Reading a nanobody interface on a bacterial PsbP-domain protein

Target, a PsbP C-terminal domain-containing protein from bacteria (possibly one domain of a longer protein): MIKNKIIQMGLIAMLGLGFYTAPARADWISHEGANVKLYVPDGWKQDVNGDGILVVNPQDESLMVMFWVIDGVDIKAVLDAFGPEFEKIVQDIQYQSEEPGEITINGMQAYYIQGTGQVEGEAADWEVAVIMADKPLIVVSIAQKGAFNRHEATLTKMVKSIKAAS

Starting binder, a nanobody: QVQLVESGGGLVQPGGSLRLSCVDSRSSRTVLLANWYRQAPGKERELVAALFGPGFAKYADSVKGRFTISRDNAKNTVYLQMRDLKPEDTAVYYCNLYYWIRGGRSPWGQGTQVTVSS

Predicted complex (target, then binder):
């Protein structure tokens, strides 16, 4: 009895320490192509790619967020070219709503569509947004089922942080 | 060791052509996003071309009309076809691949040197 209590306490302490190992530090990053900056929270991986593509992932790699700058003045033509290619990635697309959502992010108008589908036979959730920065920015999020909910606080903080760099 | 391998570089005269290849021996999964970067000595790594899905591409202004990014899913290979090469294209070229989740992002390879003599 006494032996078992000591073992259980030691195991709990070890499990507690293992569950709370700190990840890499958070940082502000600039998206030079869109002339915006955003905050990437602790433990997220990031590639700062300069001219127009930024990719971030949580440590568990359960989702990917890609930021893609729209070059030129014909936004509709770019989105018309993008849509079919996105639909080749996500099978069995189901839209969560019939119309795009609208929101303002730090003075920038943004439009978003979200839904579900399958990628490589696995259930996925997705969101595609356009943020009207100096150059419009396509934001593509594709996640394992449940991952958007698990990372909701972090994603909300990151999205709310997006603002003009200058 | 499983790593991304760039190849196809070399020495070429101005106006010449090269086709770079990028293979990740680690994975046969669908490439979601493919990027080509280059880095000249003493300069920052810069994006040259990107491919989202099978056909949605963009290019740096300095290479538009001269470079084409593509992929062959049967060979799990991403290409950068470079035409009308100029001395300013001299750099080490790197590819970077993003897979559907669980595969994440490929590690950086050693790159492939492209030298355009003038």
């Amino acid at each position: 009895m006494i032996k078992n209590k000591i073992i259980q306490m030691g195991l709990i302490a070890m499990l507690g320490l293992g569950f709370y190992t700190a990840p890499a530090r958070a940082d502000w990053i600039s998206h030079e192509g869109a002339n915006v900056k955003l905050y990437v929270p602790d433990g997220w991986k990031q590639d700062v790619n300069g001219d127009g593509i930024l990719v971030v992932n949580p440590q568990d790699e359960s989702l990917m967020v890609m930021f893609w700058v729209i070059d030129g003045v014909d936004i509709k033509a770019v989105l018309d070219a993008f849509g079919p290619e996105f639909e080749k990635i996500v099978q069995d697309i189901q839209y969560q709503s019939e119309e795009p959502g609208e929101i303002t992010i730090n003075g920038m108008q943004a439009y978003y569509i979200q839904g579900t589908g399958q990628v490589e036979g696995e259930a996925a959730d997705w969101e595609v947004a356009v943020i009207m920065a100096d150059k419009p920015l396509i934001v593509v999020s594709i996640a394992q089922k449940g991952a958007f909910n698990r990372h909701e606080a972090t994603l909300t903080k990151m999205v709310k942080s997006i603002k003009a760099a200058s | 060791q499983v790593q991304l391998v760039e190849s196809g570089g070399g020495l070429v005269q101005p106006g010449g052509s090269l086709r770079l290849s990028c293979v990740d021996s680690r994975s046969s999964r669908t490439v979601l996003l493919a990027n080509w970067y280059r880095q000249a000595p003493g300069k920052e790594r810069e994006l040259v071309a990107a491919l989202f899905g099978p056909g949605f591409a963009k290019y740096a202004d300095s290479v538009k009309g001269r470079f084409t990014i593509s992929r062959d899913n049967a060979k799990n290979t991403v290409y950068l076809q470079m035409r009308d090469l100029k001395p300013e294209d001299t750099a080490v070229y790197y590819c970077n691949l993003y897979y559907w989740i669980r595969g994440g992002r490929s590690p950086w390879g050693q790159g492939t040197q492209v030298t355009v003599s003038s």

Residues are numbered straight along each chain as shown. The site on the target has a greasy centre, with Met64, Met66, Trp68, Phe82, Phe86 and Ile89 among its members. Charged residues lie around it: Asp47, Glu61, Asp71, Glu85, Lys88 and Glu120. The starting nanobody meets this surface with all three of its variable loops, CDR1, CDR2 and CDR3. Every structure and outcome below is computed: the verdicts are forecasts of interface quality, and no experiment stands behind them.

Each step tries one or more swaps on the working design, which at first is the starting nanobody. Swaps are carried forward only when the result is predicted to be better.

1. Is the working design a stronger binder with the nanobody's Ile101 to Leu? No, it is predicted to be a much weaker one, and Ile101 stays. This CDR3 residue rests against the target's Ser62 and Gln144. With Leu, the model settles on no dependable placement, so there are no new contacts to read. The two side chains are equally greasy and similar in size, differing in where they branch. The old contacts alone don't explain so large a drop.

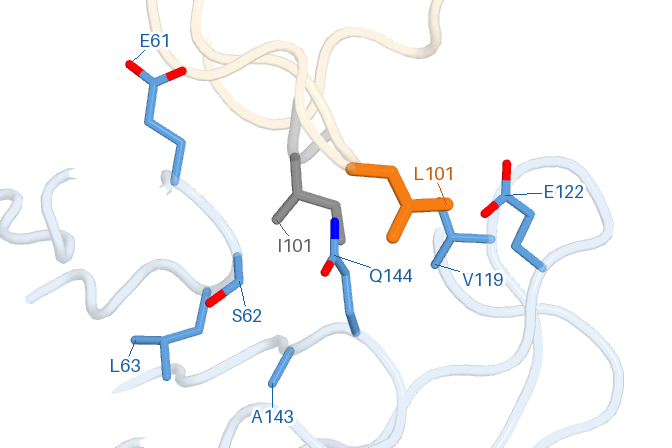
Binder swap Ile101 to Leu, old side chain in gray and new one in orange, with target residues including Ser62 and Gln144 in blue. The close-ups each come from a single predicted structure, whose polar contacts are dashed; the text follows the consensus of the predictions, so the two can differ.

2. Does the nanobody's Arg29 to Ile improve binding, or is it a liability? It is a liability, with a large predicted loss, so Arg29 is kept. In CDR1, Arg29 forms a salt bridge with the target's Glu120. Ile has no charge to offer in return, and the modelled complex loses its definition. The likely reason is the loss of that charge pairing.

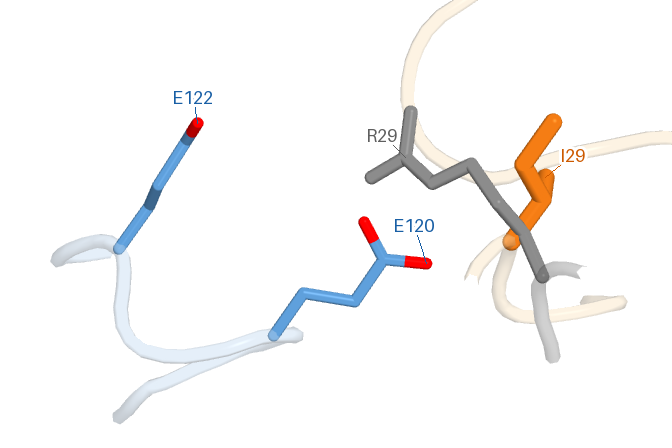
Binder swap Arg29 to Ile, shown with the target's Glu120 and Glu122.

3. Is it correct to say that Phe52 to Val, in the nanobody's CDR2, outperforms the working design? Incorrect; it is predicted to fall far behind, and Phe52 remains. Phe52 touches a whole cluster on the target: Met66, Trp68, Phe82, Phe86, Ile89 and Val140. Val is also greasy, but it is smaller and has no ring, so it probably covers too little of that cluster. No trustworthy pose emerges to show what it would touch instead.

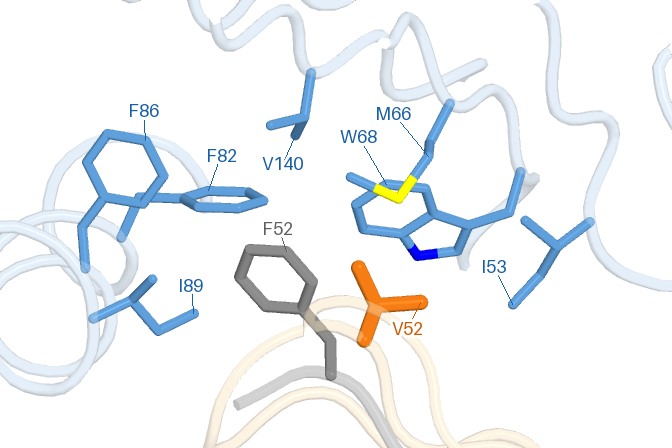
Binder swap Phe52 to Val, beside the target's Met66, Trp68, Phe82, Phe86 and Ile89.

4. Compare the working design with a variant carrying three nanobody swaps, Thr30 to Ala, Leu33 to Phe and Gly55 to His: which is expected to bind more tightly? The working design, by a wide margin, so none of the three is adopted. Thr30 hydrogen-bonds to the target's Glu120 through its backbone and again through its side chain, and Ala cannot make the second bond. Leu33 lies on the target's Met66 and Trp68, where Phe is bulkier. Gly55 offers a backbone hydrogen bond to the target's Glu85, and His adds a side chain there. The variant's placement is uncertain, and the three effects can't be separated.

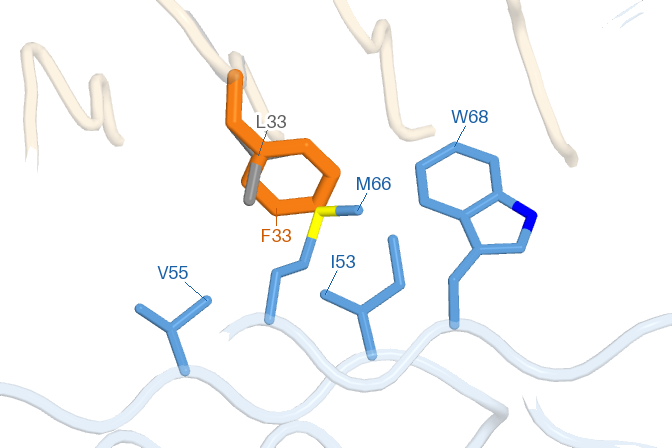
Binder swap Leu33 to Phe, with the variant laid onto the earlier design's pose, near the target's Ile53, Val55, Met66 and Trp68.

5. Is the effect of the nanobody's Leu32 to Glu, Phe52 to Trp and Arg102 to Lys on predicted affinity positive, negative or null? Negative, and strongly so; all three are dropped. Leu32 sits against the target's Met64, Ile89 and Ile142, a poor setting for the negative charge of Glu. Phe52 to Trp keeps an aromatic side chain but makes it larger. Arg102 only grazes the target's Glu61, and Lys keeps its positive charge. Glu32 looks the likeliest culprit, but that is a guess, since the swaps came together and the model gives no reliable pose.

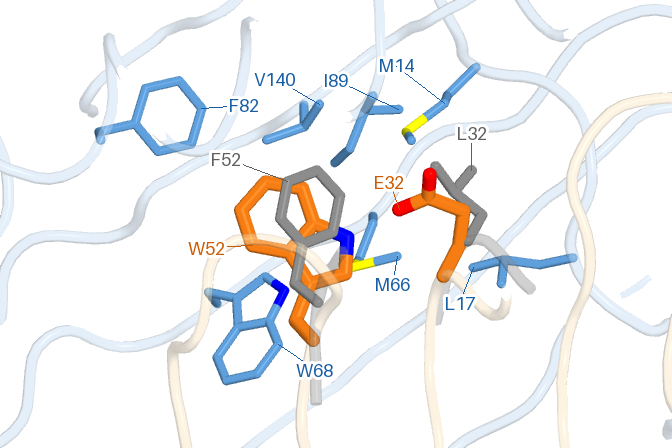
Binder swaps Leu32 to Glu and Phe52 to Trp, with target residues including Met66, Trp68, Phe82 and Ile89.

6. What verdict would you give the nanobody's Leu33 to Glu, Arg102 to Met and Arg105 to Ile? Unfavourable; predicted binding goes down sharply, and the working design is unchanged. Glu33 would put a charge where Leu33 met the target's Met66 and Trp68. Ile105 gives up a salt bridge with the target's Asp47, and Met102 removes a positive charge near Glu61. Each change plausibly costs something, but the model can't place this variant with confidence, so the blame can't be divided.

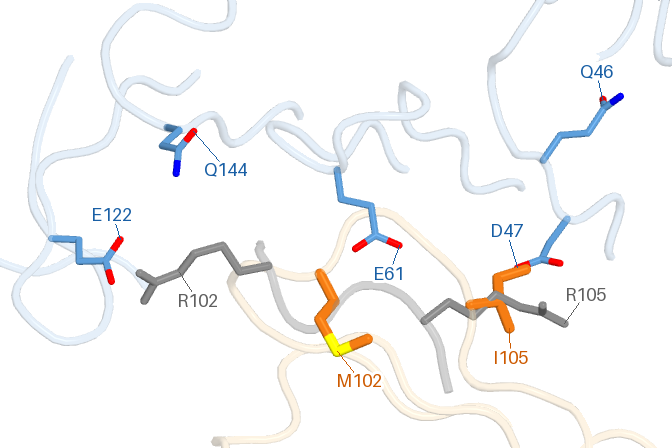
Binder swaps Arg102 to Met and Arg105 to Ile, with the variant laid onto the earlier design's pose, near the target's Asp47 and Glu61.

7. Is the working design a stronger binder with the nanobody's Pro54 to Glu? Yes, it is predicted to be stronger, and Glu54 is carried forward. In CDR2, Pro54 merely rested on the target's Lys88. Glu54 keeps that contact and adds a salt bridge with Lys88, while its backbone hydrogen-bonds to the target's Glu85. The gain probably comes from pairing opposite charges where there was only contact before.

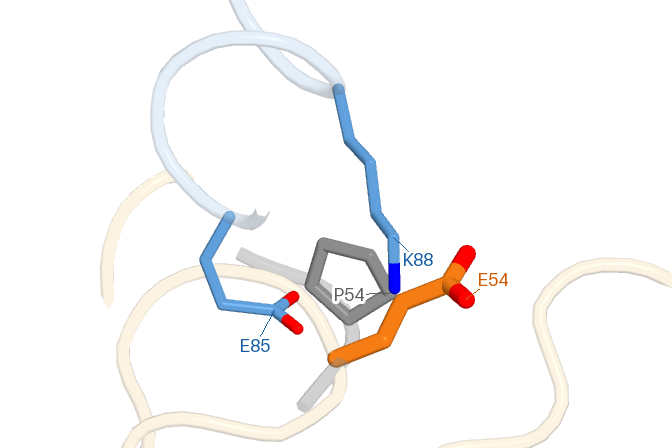
Binder swap Pro54 to Glu, facing the target's Glu85 and Lys88.

8. Do the nanobody's Asn35 to Gly, Phe52 to Ser and Phe56 to Ile improve binding, or are they a liability? Together they are a liability, with a large predicted loss, and none is kept. Phe52 and Phe56 both press on the target's Trp68, Phe82 and Glu85, and Phe56 also reaches Val78, Ala81 and Ile138. Ser is small and polar, and Ile has no ring. Asn35, in CDR1, has only a marginal contact with the target's Asn49. Losing two aromatic side chains at once is the likeliest reason, though no dependable pose is there to confirm it.

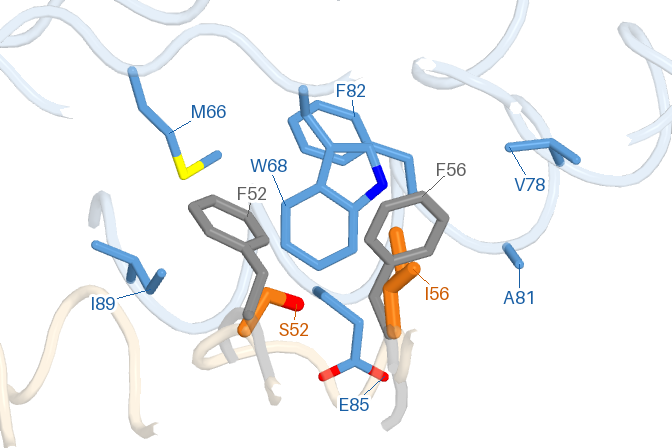
Binder swaps Phe52 to Ser and Phe56 to Ile, with the variant laid onto the earlier design's pose, near target residues including Trp68, Phe82 and Glu85.

9. Is it correct to say that Lys58 to Leu, in the nanobody's CDR2, outperforms the working design? Correct; it is predicted to do better, and Leu58 joins Glu54. This may surprise you, because Lys58 had a salt bridge with the target's Asp71 and side-chain hydrogen bonds to the backbone of Asp51 and Val69. Leu58 gives up all of these and lies against the target's Gly52, Ile53 and Trp68. A greasy side chain probably suits Ile53 and Trp68 better than a charged one.

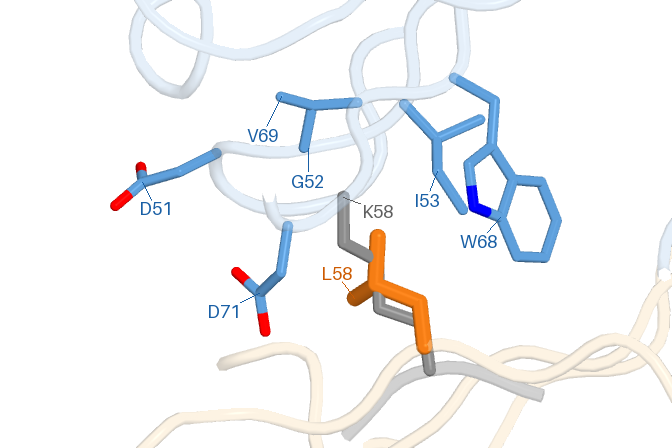
Binder swap Lys58 to Leu, with target residues including Ile53, Trp68, Val69 and Asp71.

10. Compare the working design with a variant carrying the nanobody's Gly55 to Asp, Tyr98 to Arg and Trp100 to Tyr: which is predicted to bind more tightly? The variant, and all three swaps are carried forward. Arg98 replaces a hydrogen bond to the target's Asp47 with a salt bridge, and adds a hydrogen bond to Asn57. Tyr100 still touches the target's Val119 and Ile142, exchanging Glu120 for Met64. Asp55 keeps the backbone hydrogen bond to Glu85, but its negative charge sits close to that like-charged residue. The new salt bridge is a reasonable explanation, but the three swaps were never tested apart.

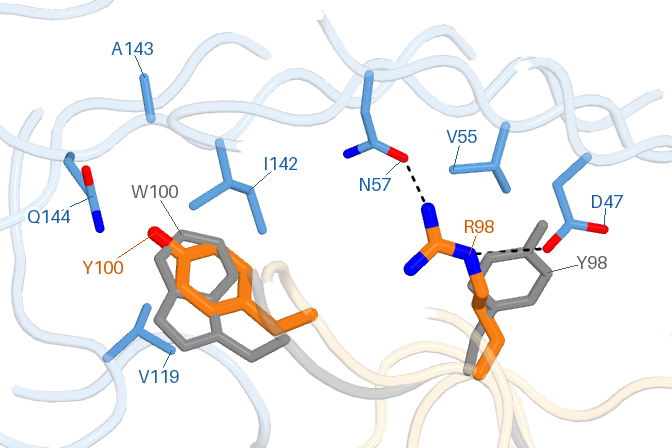
Binder swaps Tyr98 to Arg and Trp100 to Tyr, with target residues including Asp47, Asn57, Val119 and Ile142.

11. Is the effect of the nanobody's Phe56 to Leu on predicted affinity positive, negative or null? Negative, so Phe56 stays. Phe56 touches the target's Trp68, Val78, Ala81, Phe82, Glu85 and Ile138; Leu56 keeps only Trp68 and Phe82. Nearby, Asp55 also loses its backbone hydrogen bond to Glu85. Leu is greasy but lacks the ring, and probably can't cover the same area.

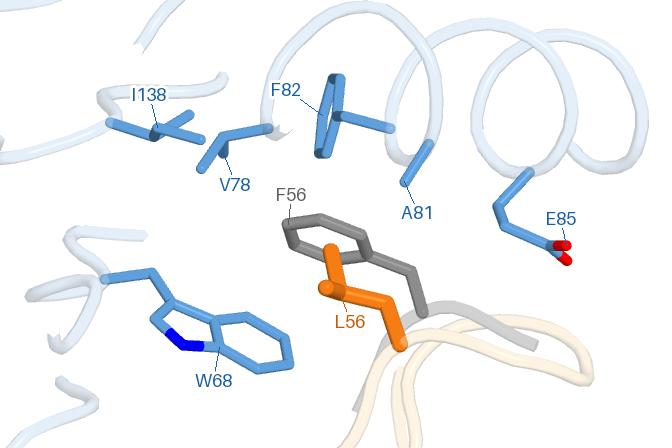
Binder swap Phe56 to Leu, among the target's Trp68, Val78, Ala81, Phe82, Glu85 and Ile138.

12. What verdict would you give Asn35 to Asp, in the nanobody's CDR1? Unfavourable; predicted binding drops a long way, and Asn35 is kept. Yet Asp35 still hydrogen-bonds to the target's Asn49, just as Asn35 did. Elsewhere, the binder's Leu32 loses the target's Val55 and Met66, and Tyr100 loses Met64, while a few other contacts appear. The swap brings in a negative charge, but the contacts don't really account for so large a fall.

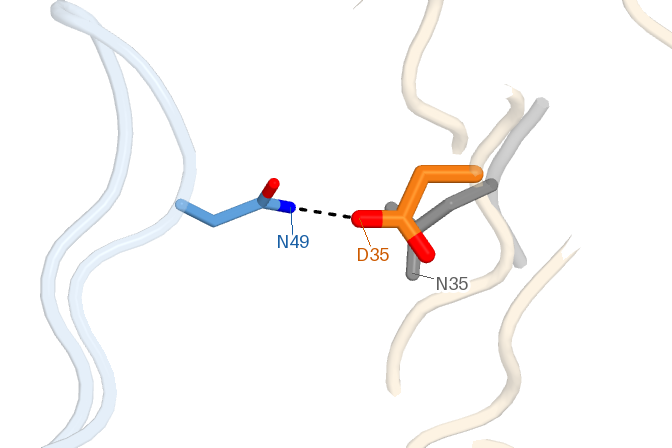
Binder swap Asn35 to Asp, next to the target's Asn49.

13. Is the working design a stronger binder with the nanobody's Leu33 to His, Leu58 to Gln and Tyr100 to Arg? No, it is predicted to be far weaker, and all three are set aside. The modelled nanobody moves to a different place on the target. There, His33 meets Ile103 and Tyr112, Gln58 hydrogen-bonds to the backbone of Thr104, and Arg100 forms salt bridges with Glu127 and Glu152. Three polar or charged side chains have replaced ones that touched the greasy centre, which probably weakens the hold on the original site. Which swap matters most is unknown.

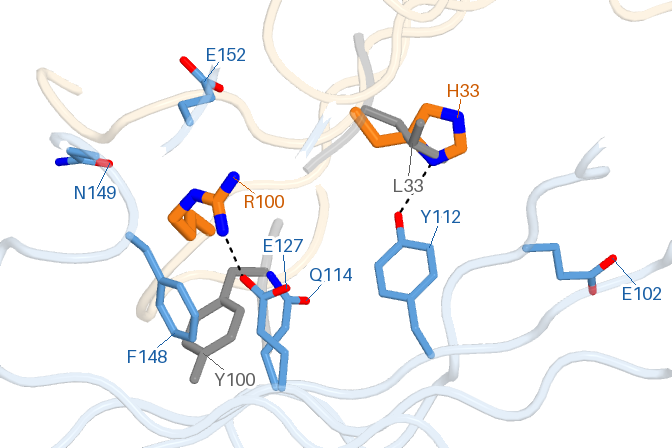
Binder swaps Leu33 to His and Tyr100 to Arg, with the old binder laid onto the new pose, near target residues including Tyr112, Glu127, Phe148 and Glu152.

14. Does Tyr100 to Phe, in the nanobody's CDR3, improve binding, or is it a liability? It is a liability, with a large predicted loss, and Tyr100 stays. The swap removes a single hydroxyl group. Phe100 still touches the target's Val119 and Ile142, gaining Ala124 and losing Met64, and the binder's Leu32 again loses Val55 and Met66. No hydrogen bond from Tyr100 to the target was seen beforehand, so the contacts leave the size of this loss unexplained.

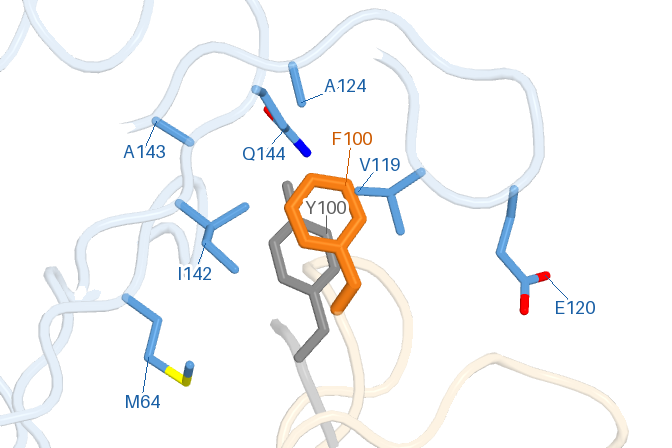
Binder swap Tyr100 to Phe, with target residues including Met64, Val119, Ala124 and Ile142.

15. Is it correct to say that Leu58 to Met, in the nanobody's CDR2, outperforms the working design? Incorrect; the two are predicted to be about level, so Leu58 stays. Met58 touches the target's Gly52 and Trp68, as Leu58 does, and also Ile53. Both side chains are greasy and of similar size, which probably explains the tie.

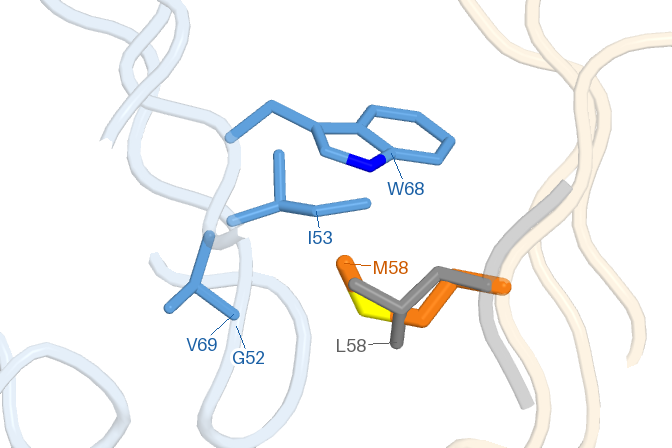
Binder swap Leu58 to Met, beside the target's Gly52, Ile53, Trp68 and Val69.

The best design overall is therefore the working design from step 10. It carries Pro54 to Glu, Gly55 to Asp, Lys58 to Leu, Tyr98 to Arg and Trp100 to Tyr, and is predicted to be far better than the starting nanobody.

Final binder: QVQLVESGGGLVQPGGSLRLSCVDSRSSRTVLLANWYRQAPGKERELVAALFGEDFALYADSVKGRFTISRDNAKNTVYLQMRDLKPEDTAVYYCNLRYYIRGGRSPWGQGTQVTVSS

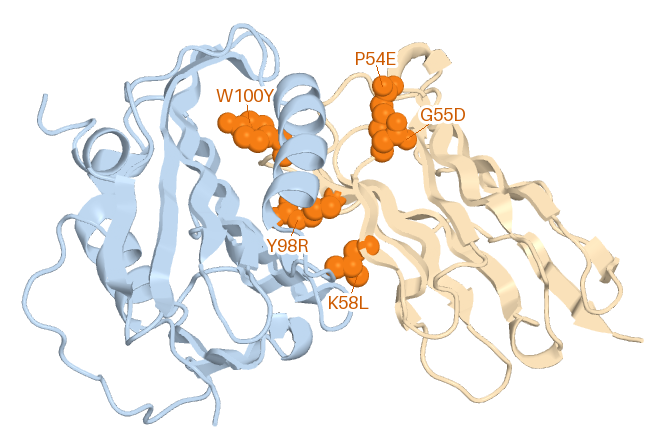
The whole final complex, target in pale blue and binder in pale orange, with the side chains that differ from the starting design as orange spheres.

What, then, does this target want from a binder? The predictions favor a greasy, well-filled centre. Phe at 52 and 56 serves the area around the target's Trp68 and Phe82: smaller Val at 52 and Leu at 56 each did worse alone. Leu at 32 and 33 suits the neighbouring Met64 and Met66, and every variant that replaced either one fell far behind, though always alongside other swaps. Position 58 wants a greasy side chain, and Leu and Met serve equally well.

Around that centre, the predictions favor matched charge. Glu54 answers the target's Lys88, the clearest such case. Arg98 and Arg105 both pair with Asp47, but neither position was tested alone. Arg29 was costly to lose from the starting design, although its contact with Glu120 is no longer seen in the final one. Thr30 still holds Glu120 through its backbone.

Some positions simply look unforgiving. Ile101, Asn35 and Tyr100 each lost heavily to a close relative, for reasons the contacts don't show, so they are best left alone. Avoid putting charge against the greasy centre, shrinking its aromatic side chains, or assuming that a salt bridge always beats a good greasy fit: at position 58, the predictions favor the reverse.